# Side-chain replacements in a nanobody modelled against an excisionase-family DNA-binding protein

Target, a bacterial excisionase-family DNA-binding protein or one domain of it: MPDNQRLNQEYDILSKKEVAAYLRLDEHTAYRMARKGEIPAYKVAGQWRFKKMMIEEWLEQNLKYEKQGGQ

Starting nanobody (VHH), the binder: EVQLVESGGGLVQAGGSLRLFCAASGFSVSDWHIAWLRQAPGKRREWVALITILGSTYYADSVKDRFTISRDNAKNTVSLQMNSLKPEDTAIYFCARVRGVRYALWGQGTQVTVSS

The predicted pose of the binder on its target:
């Protein structure tokens, strides 16, 4: 069914190692940020999960309003 | 030595086009999110466009459908194609490398001036 395929795409999930690599942060820093609620994440069976689409939208929103480096 | 160097700026009439280039040294542009920002006289630096490691692109509303960001891995550059330019696009344009959700390395900028 098309709905099942659409649901699988909506649940495209990055691992904690992949999120750290994506953000160009070490894994410890990325995990600390997720634990503090700074990165959109949720836990399933004691493991952090990261929806790819939410991570990219979160990155874009943060960069849109970032004031570092130029001020 | 890691650095970014912008080029391609200049003077252009309204309605015209320019292509800016951001050349990276000391790292591969394919391994980083790269953004374009601009700073108009008397204004704060504002975000213009972003290309992510995964190839997704994002644009500020003011440039959407007129500007295109792209990456050339062979030349180790990111470019910004600017079409239908307006006087309000006049600014110094910068590229920047992103770490986390912050800009971590900047180029020195290239001037774009759009005359009416």
């Amino acid at each position: 069914m098309p709905d099942n395929q659409r649901l699988n795409q909506e649940y495209d999930i990055l691992s904690k190692k992949e999120v750290a690599a994506y953000l160009r942060l070490d894994e410890h820093t990325a995990y600390r940020m997720a634990r503090k609620g700074e990165i959109p994440a949720y836990k399933v069976a004691g493991q952090w999960r990261f929806k790819k689409m939410m991570i990219e939208e979160w990155l874009e929103q943060n960069l849109k309003y970032e004031k570092q480096g130029g001020q | 030595e890691v650095q970014l160097v912008e080029s391609g700026g200049g003077l252009v009439q309204a309605g015209g086009s320019l292509r800016l280039f951001c050349a990276a040294s000391g790292f591969s542009v394919s391994d980083w999110h790269i953004a374009w920002l601009r700073q108009a006289p008397g204004k704060r630096r504002e975000w213009v466009a972003l290309i992510t490691i995964l190839g997704s692109t994002y644009y500020a509303d003011s440039v959407k459908d007129r500007f295109t960001i792209s990456r050339d891995n062979a030349k180790n550059t990111v470019s910004l194609q600017m079409n239908s330019l307006k006087p309000e696009d006049t600014a110094i344009y910068f590229c920047a490398r992103v770490r986390g959700v912050r800009y971590a390395l900047w180029g020195q900028g290239t001037q774009v001036t759009v005359s009416s």

The site comprised target Y22 and L23, the adjoining loop at R24 and L25, and a helical stretch including acidic E56 and E60 and hydrophobic W58, L59 and L63. All structures and outcomes were computed rather than measured, and may not describe real binding. Numbering is sequential along each chain, not by an antibody scheme. Each round modified the binder's working design, the best so far, and was compared with it.

## Round 1: D31→F + Y103→F

D31 in CDR1 grazed target R24. Y103 in CDR3 hydrogen-bonded to the backbone of target L63 and lay against L63 and E66. The pair was predicted to be strongly deleterious and was dropped. No reliable pose emerged, so neither the lost charge nor the lost hydroxyl could be singled out.

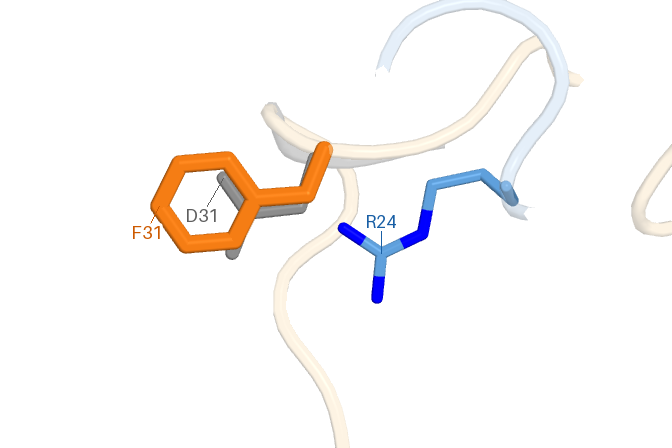
D31→F near target R24, with the variant overlaid on the earlier pose (old side chain gray, new orange, target blue). The close-ups each come from a single predicted structure, whose polar contacts are dashed; a bond that most other predictions lack is treated as absent in the text.

## Round 2: Y58→L + R99→E

Y58 in CDR2 hydrogen-bonded to target E56 and rested on E60, while R99 in CDR3 bonded to the backbone of target R24 and touched L25. The prediction was deleterious, and the starting design stayed. Both new side chains only brushed the target, and binder V101 lost contact with target L59. Leucine and glutamate lack the original donor groups, which may explain the cost.

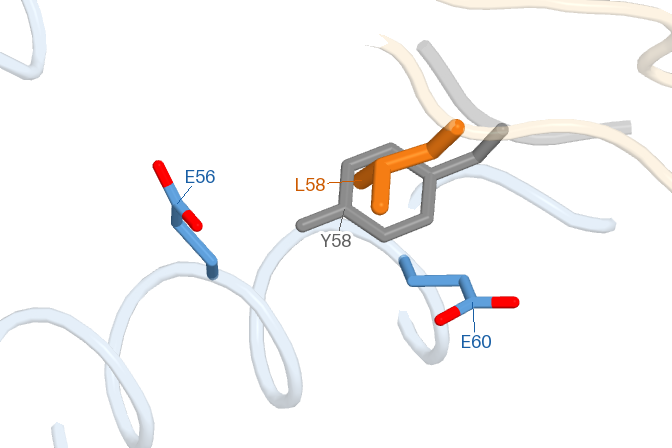
Y58→L with target E56 and E60.

## Round 3: G100→Y + Y103→I

G100 in CDR3 formed a backbone-to-backbone hydrogen bond with target L23, and Y103 engaged target L63 and E66. These replacements were predicted to be strongly deleterious and were discarded. The complex could not be placed with confidence. A ring in place of glycine may have crowded the backbone pairing, although the isoleucine could also have contributed.

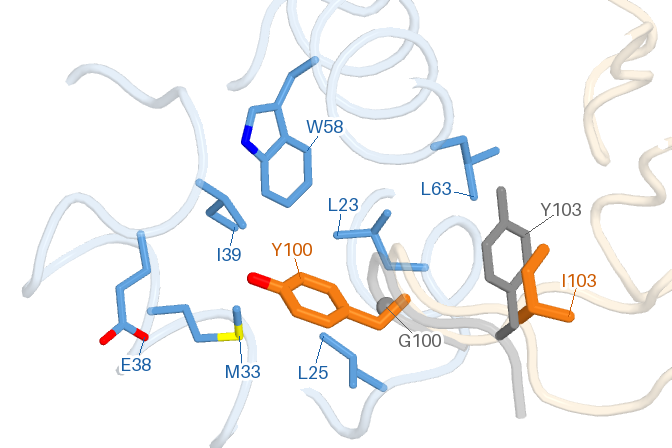
G100→Y + Y103→I with target L23, L25, M33, W58 and L63.

## Round 4: L50→N

L50 in CDR2 packed against target L63. Asparagine was predicted to be deleterious, so leucine remained. The variant had no dependable pose, plausibly because a polar amide is a poor partner for a leucine side chain.

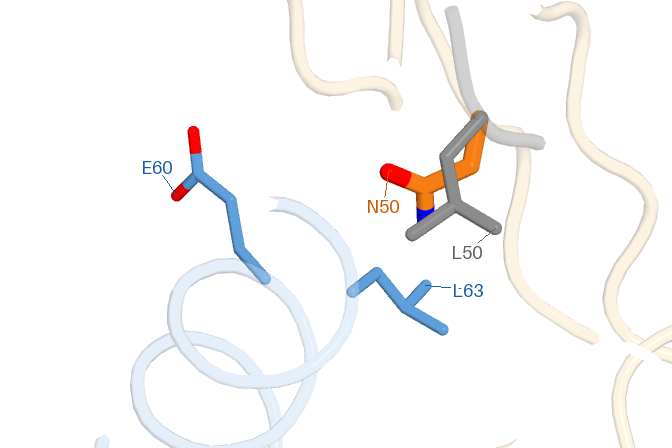
L50→N with target E60 and L63.

## Round 5: V101→P + A104→D

In CDR3, V101 lay against target W58, L59 and N62, whereas A104 made no consistent contact. The pair was predicted to be beneficial and entered the working design. P101 kept W58 and N62 and exchanged L59 for target M33, while D104 still had no steady partner. Proline may have stiffened the loop against this largely hydrophobic patch, but an indirect effect of the aspartate could not be excluded.

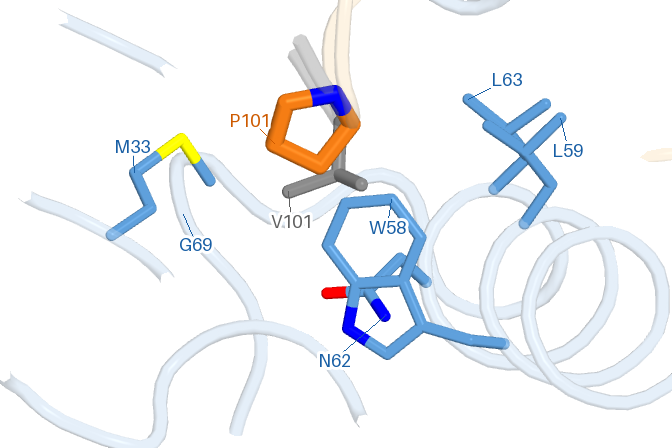
V101→P with target M33, W58, L59 and N62.

## Round 6: L54→S

L54 in CDR2 leaned on target Y22 and K52. Serine was predicted to be strongly beneficial and was carried forward. It stayed against Y22 and hydrogen-bonded to both Y22 and target E56, and binder T52 regained its bond to E56. A small hydroxyl side chain probably suited these polar groups better than leucine, which could bond to none of them.

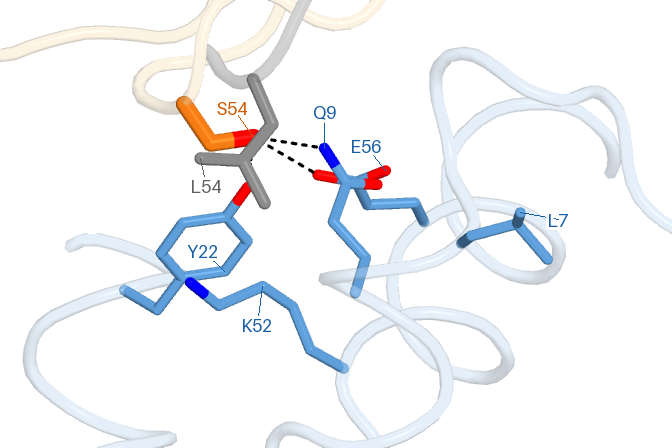
L54→S with target Y22, K52 and E56.

## Round 7: S56→L + Y103→N

S56 in CDR2 hydrogen-bonded to target E56, and Y103 held target L63 through packing and a backbone bond. A strongly deleterious effect was predicted, and neither replacement was kept. Both new residues barely reached those partners. Binder S54 gained a bond to target K52, but T52 lost its bond to target E56 and P101 left target N62. Loosening both regions together probably outweighed the gain.

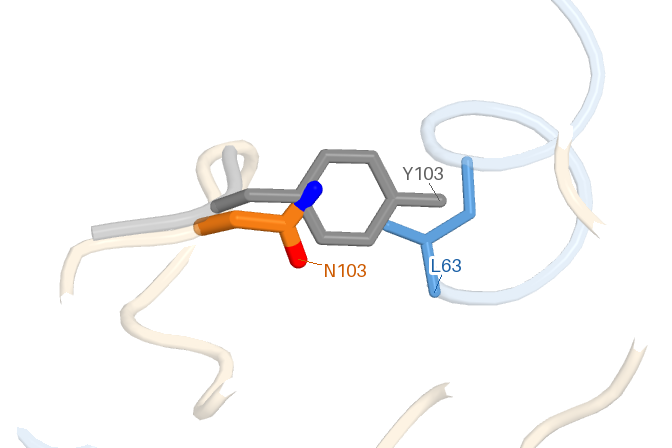
Y103→N with target L63.

## Round 8: L50→I + Y103→F

L50 and Y103 both packed on target L63, the tyrosine also bonding to its backbone. This chemically conservative pair was predicted to be strongly deleterious and was set aside. I50 hardly met L63, and F103 kept the packing without the bond. A weaker hold on L63 from both residues was a likely cause.

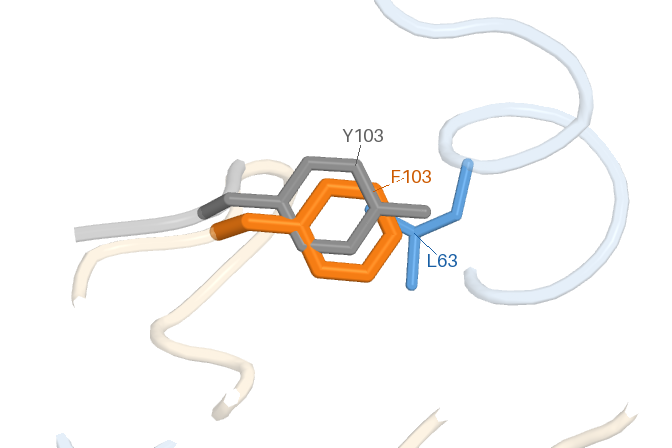
Y103→F with target L63.

## Round 9: H33→W + S54→Y

H33 in CDR1 bonded to the backbone of target Y22 and touched Y22 and L59, while S54 bonded to target Y22 and E56. The combination was predicted to be strongly deleterious, leaving the working design unchanged. W33 preserved the histidine's contacts and added E56, but Y54 only packed on Y22. Binder T52 lost target E56, and I53 lost target Y22. The larger rings may have pushed CDR2 away from its partners.

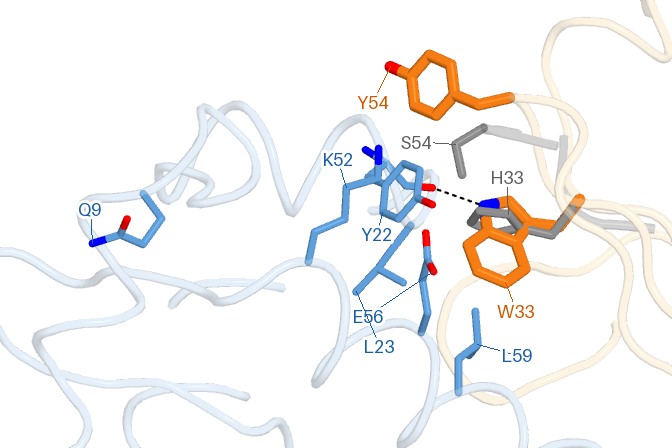
H33→W + S54→Y with target Y22, K52, E56 and L59.

## Round 10: D31→E + I53→M

D31 lay at the fringe of target R24, and I53 in CDR2 rested on target Y22 and R24. The predicted effect was neutral, and the pair was not adopted. E31 and M53 reproduced the earlier contacts, consistent with their preserving charge and hydrophobicity, respectively.

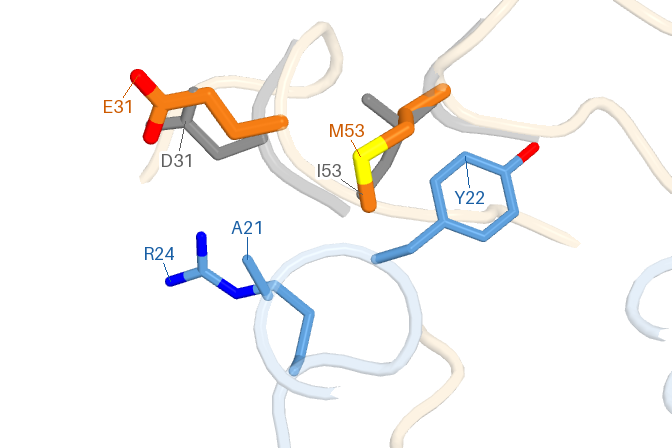
D31→E + I53→M with target A21, Y22 and R24.

## Round 11: S56→R + G100→S

S56 bonded to target E56, and G100 paired with the backbone of target L23. The replacements were predicted to be strongly deleterious and were rejected. R56 nevertheless formed a salt bridge with E56 and touched target M53, while S100 kept the backbone pairing and added a bond and packing with L23. The contacts did not explain the outcome.

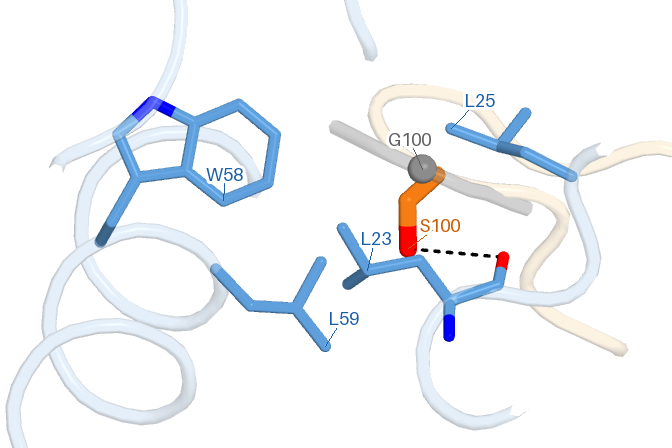
G100→S with target L23, L25, W58 and L59.

## Round 12: W32→Y + P101→V

W32 in CDR1 lay against target R24, and P101 against target M33, W58 and N62. This pair was predicted to be deleterious, so both residues stayed. Y32 still met R24, but V101 did not reach M33. That loss fitted a useful role for proline, although the smaller ring at position 32 may also have mattered.

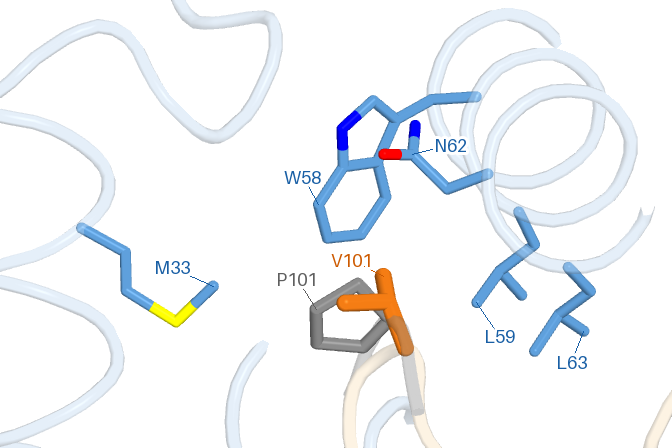
P101→V with target M33, W58 and N62.

## Round 13: G100→I

G100 made its backbone hydrogen bond to target L23. Isoleucine was predicted to be strongly deleterious, and glycine was retained. No trustworthy pose was found. Together with the tyrosine and serine variants, this single replacement suggested that the position had little room for a side chain or needed a backbone conformation favored by glycine.

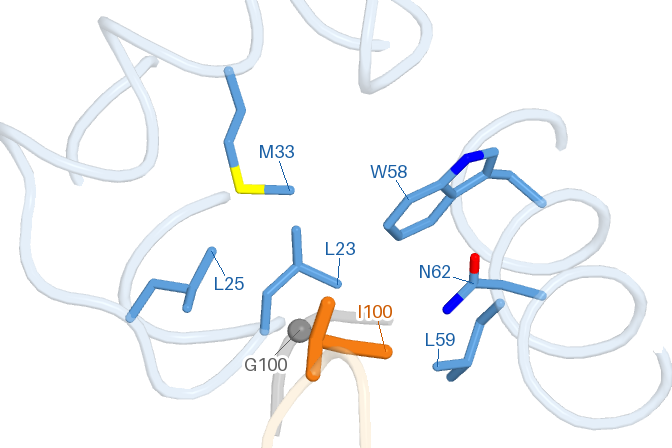
G100→I with target L23, L25, W58 and L59.

## Round 14: L50→V + S56→N

L50 contacted target L63, and S56 bonded to target E56. The pair was predicted to be neutral and was not carried forward. V50 maintained the hydrophobic contact, and N56 both bonded to and packed on E56, while binder S54 lost its bond to that glutamate. The small gains and losses may have cancelled.

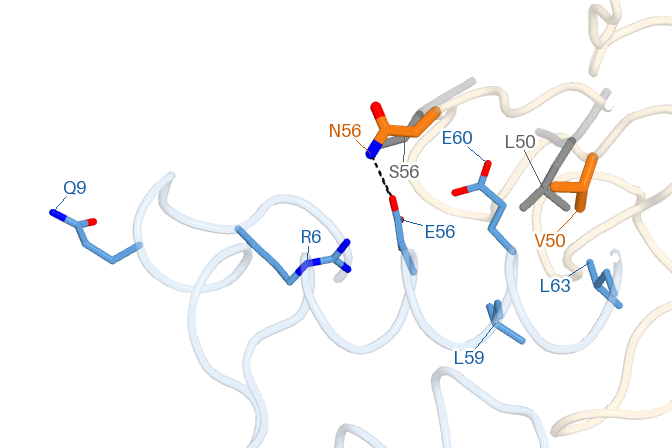
L50→V + S56→N with target E56, E60 and L63.

## Round 15: S56→N + Y103→R

S56 supplied a hydrogen bond to target E56, and Y103 packed on target L63 and bonded to its backbone. The prediction was beneficial, and both replacements joined the working design.

N56 bonded to and lay against E56. R103 packed on L63 without the backbone bond, which was therefore dispensable in this context. Binder A35 gained contact with L63 as V98 lost it, S54 switched its bond from target E56 to K52, and P101 left target N62. Arginine's long aliphatic stem may have allowed better packing around L63, but neither replacement was tested alone.

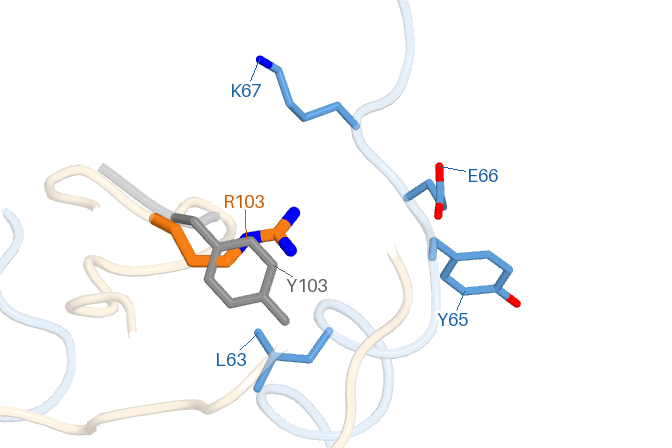
Y103→R with target L63, Y65, E66 and K67.

## Round 16: S54→L + P101→V

S54 hydrogen-bonded to target Y22 and K52, and P101 rested on target M33 and W58. Restoring the starting residues was predicted to be strongly deleterious and was rejected. L54 offered only packing, and V101 traded M33 for target L59 and N62. Binder L50 gained target L59, while A35 lost target L63. Given round 6, the missing serine bonds probably accounted for part of the cost.

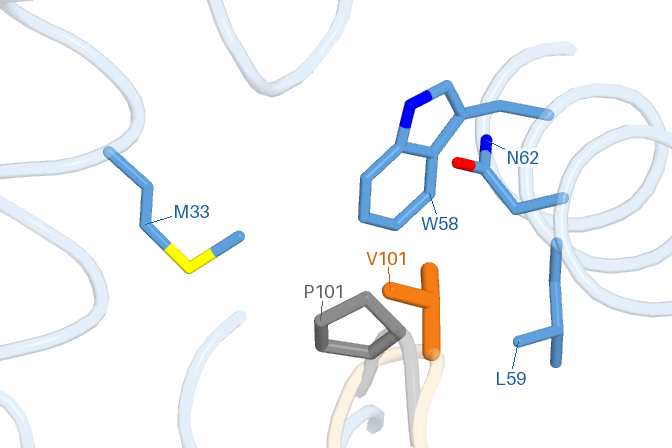
P101→V with target M33, W58, L59 and N62.

## The resulting design

The best design overall, from round 15, carried L54→S + S56→N + V101→P + Y103→R + A104→D. Together these were predicted to be strongly beneficial relative to the start, with a confidently modelled interface.

Final sequence: EVQLVESGGGLVQAGGSLRLFCAASGFSVSDWHIAWLRQAPGKRREWVALITISGNTYYADSVKDRFTISRDNAKNTVSLQMNSLKPEDTAIYFCARVRGPRRDLWGQGTQVTVSS

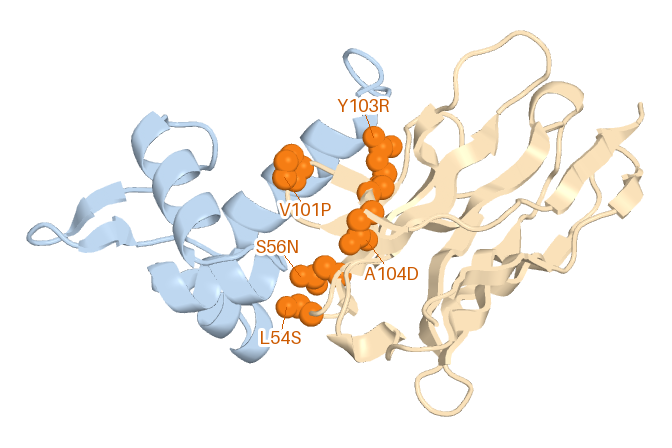
The final complex, with the target pale blue, the binder pale orange and side chains differing from the start as orange spheres.

## What the predictions favored

Around target Y22, K52 and E56, the predictions favored hydrogen-bonding side chains in CDR2: T52, N56, Y58 and especially the small S54. At the target's Y22–L25 segment, they favored backbone bonds from binder H33, R99 and G100, with W32 against target R24. The hydrophobic surface called for nonpolar packing, supplied by binder P101 on target M33 and W58 and by A35, W47, L50 and R103 on target L63.

Single replacements argued against leucine at binder position 54, asparagine at 50 and isoleucine at 100, where no alternative to glycine fared well. Less certainly, because they occurred only in pairs, the predictions disfavored leucine or arginine at 56, leucine at 58, glutamate at 99, added bulk at 33 and 54, and phenylalanine, isoleucine or asparagine at 103.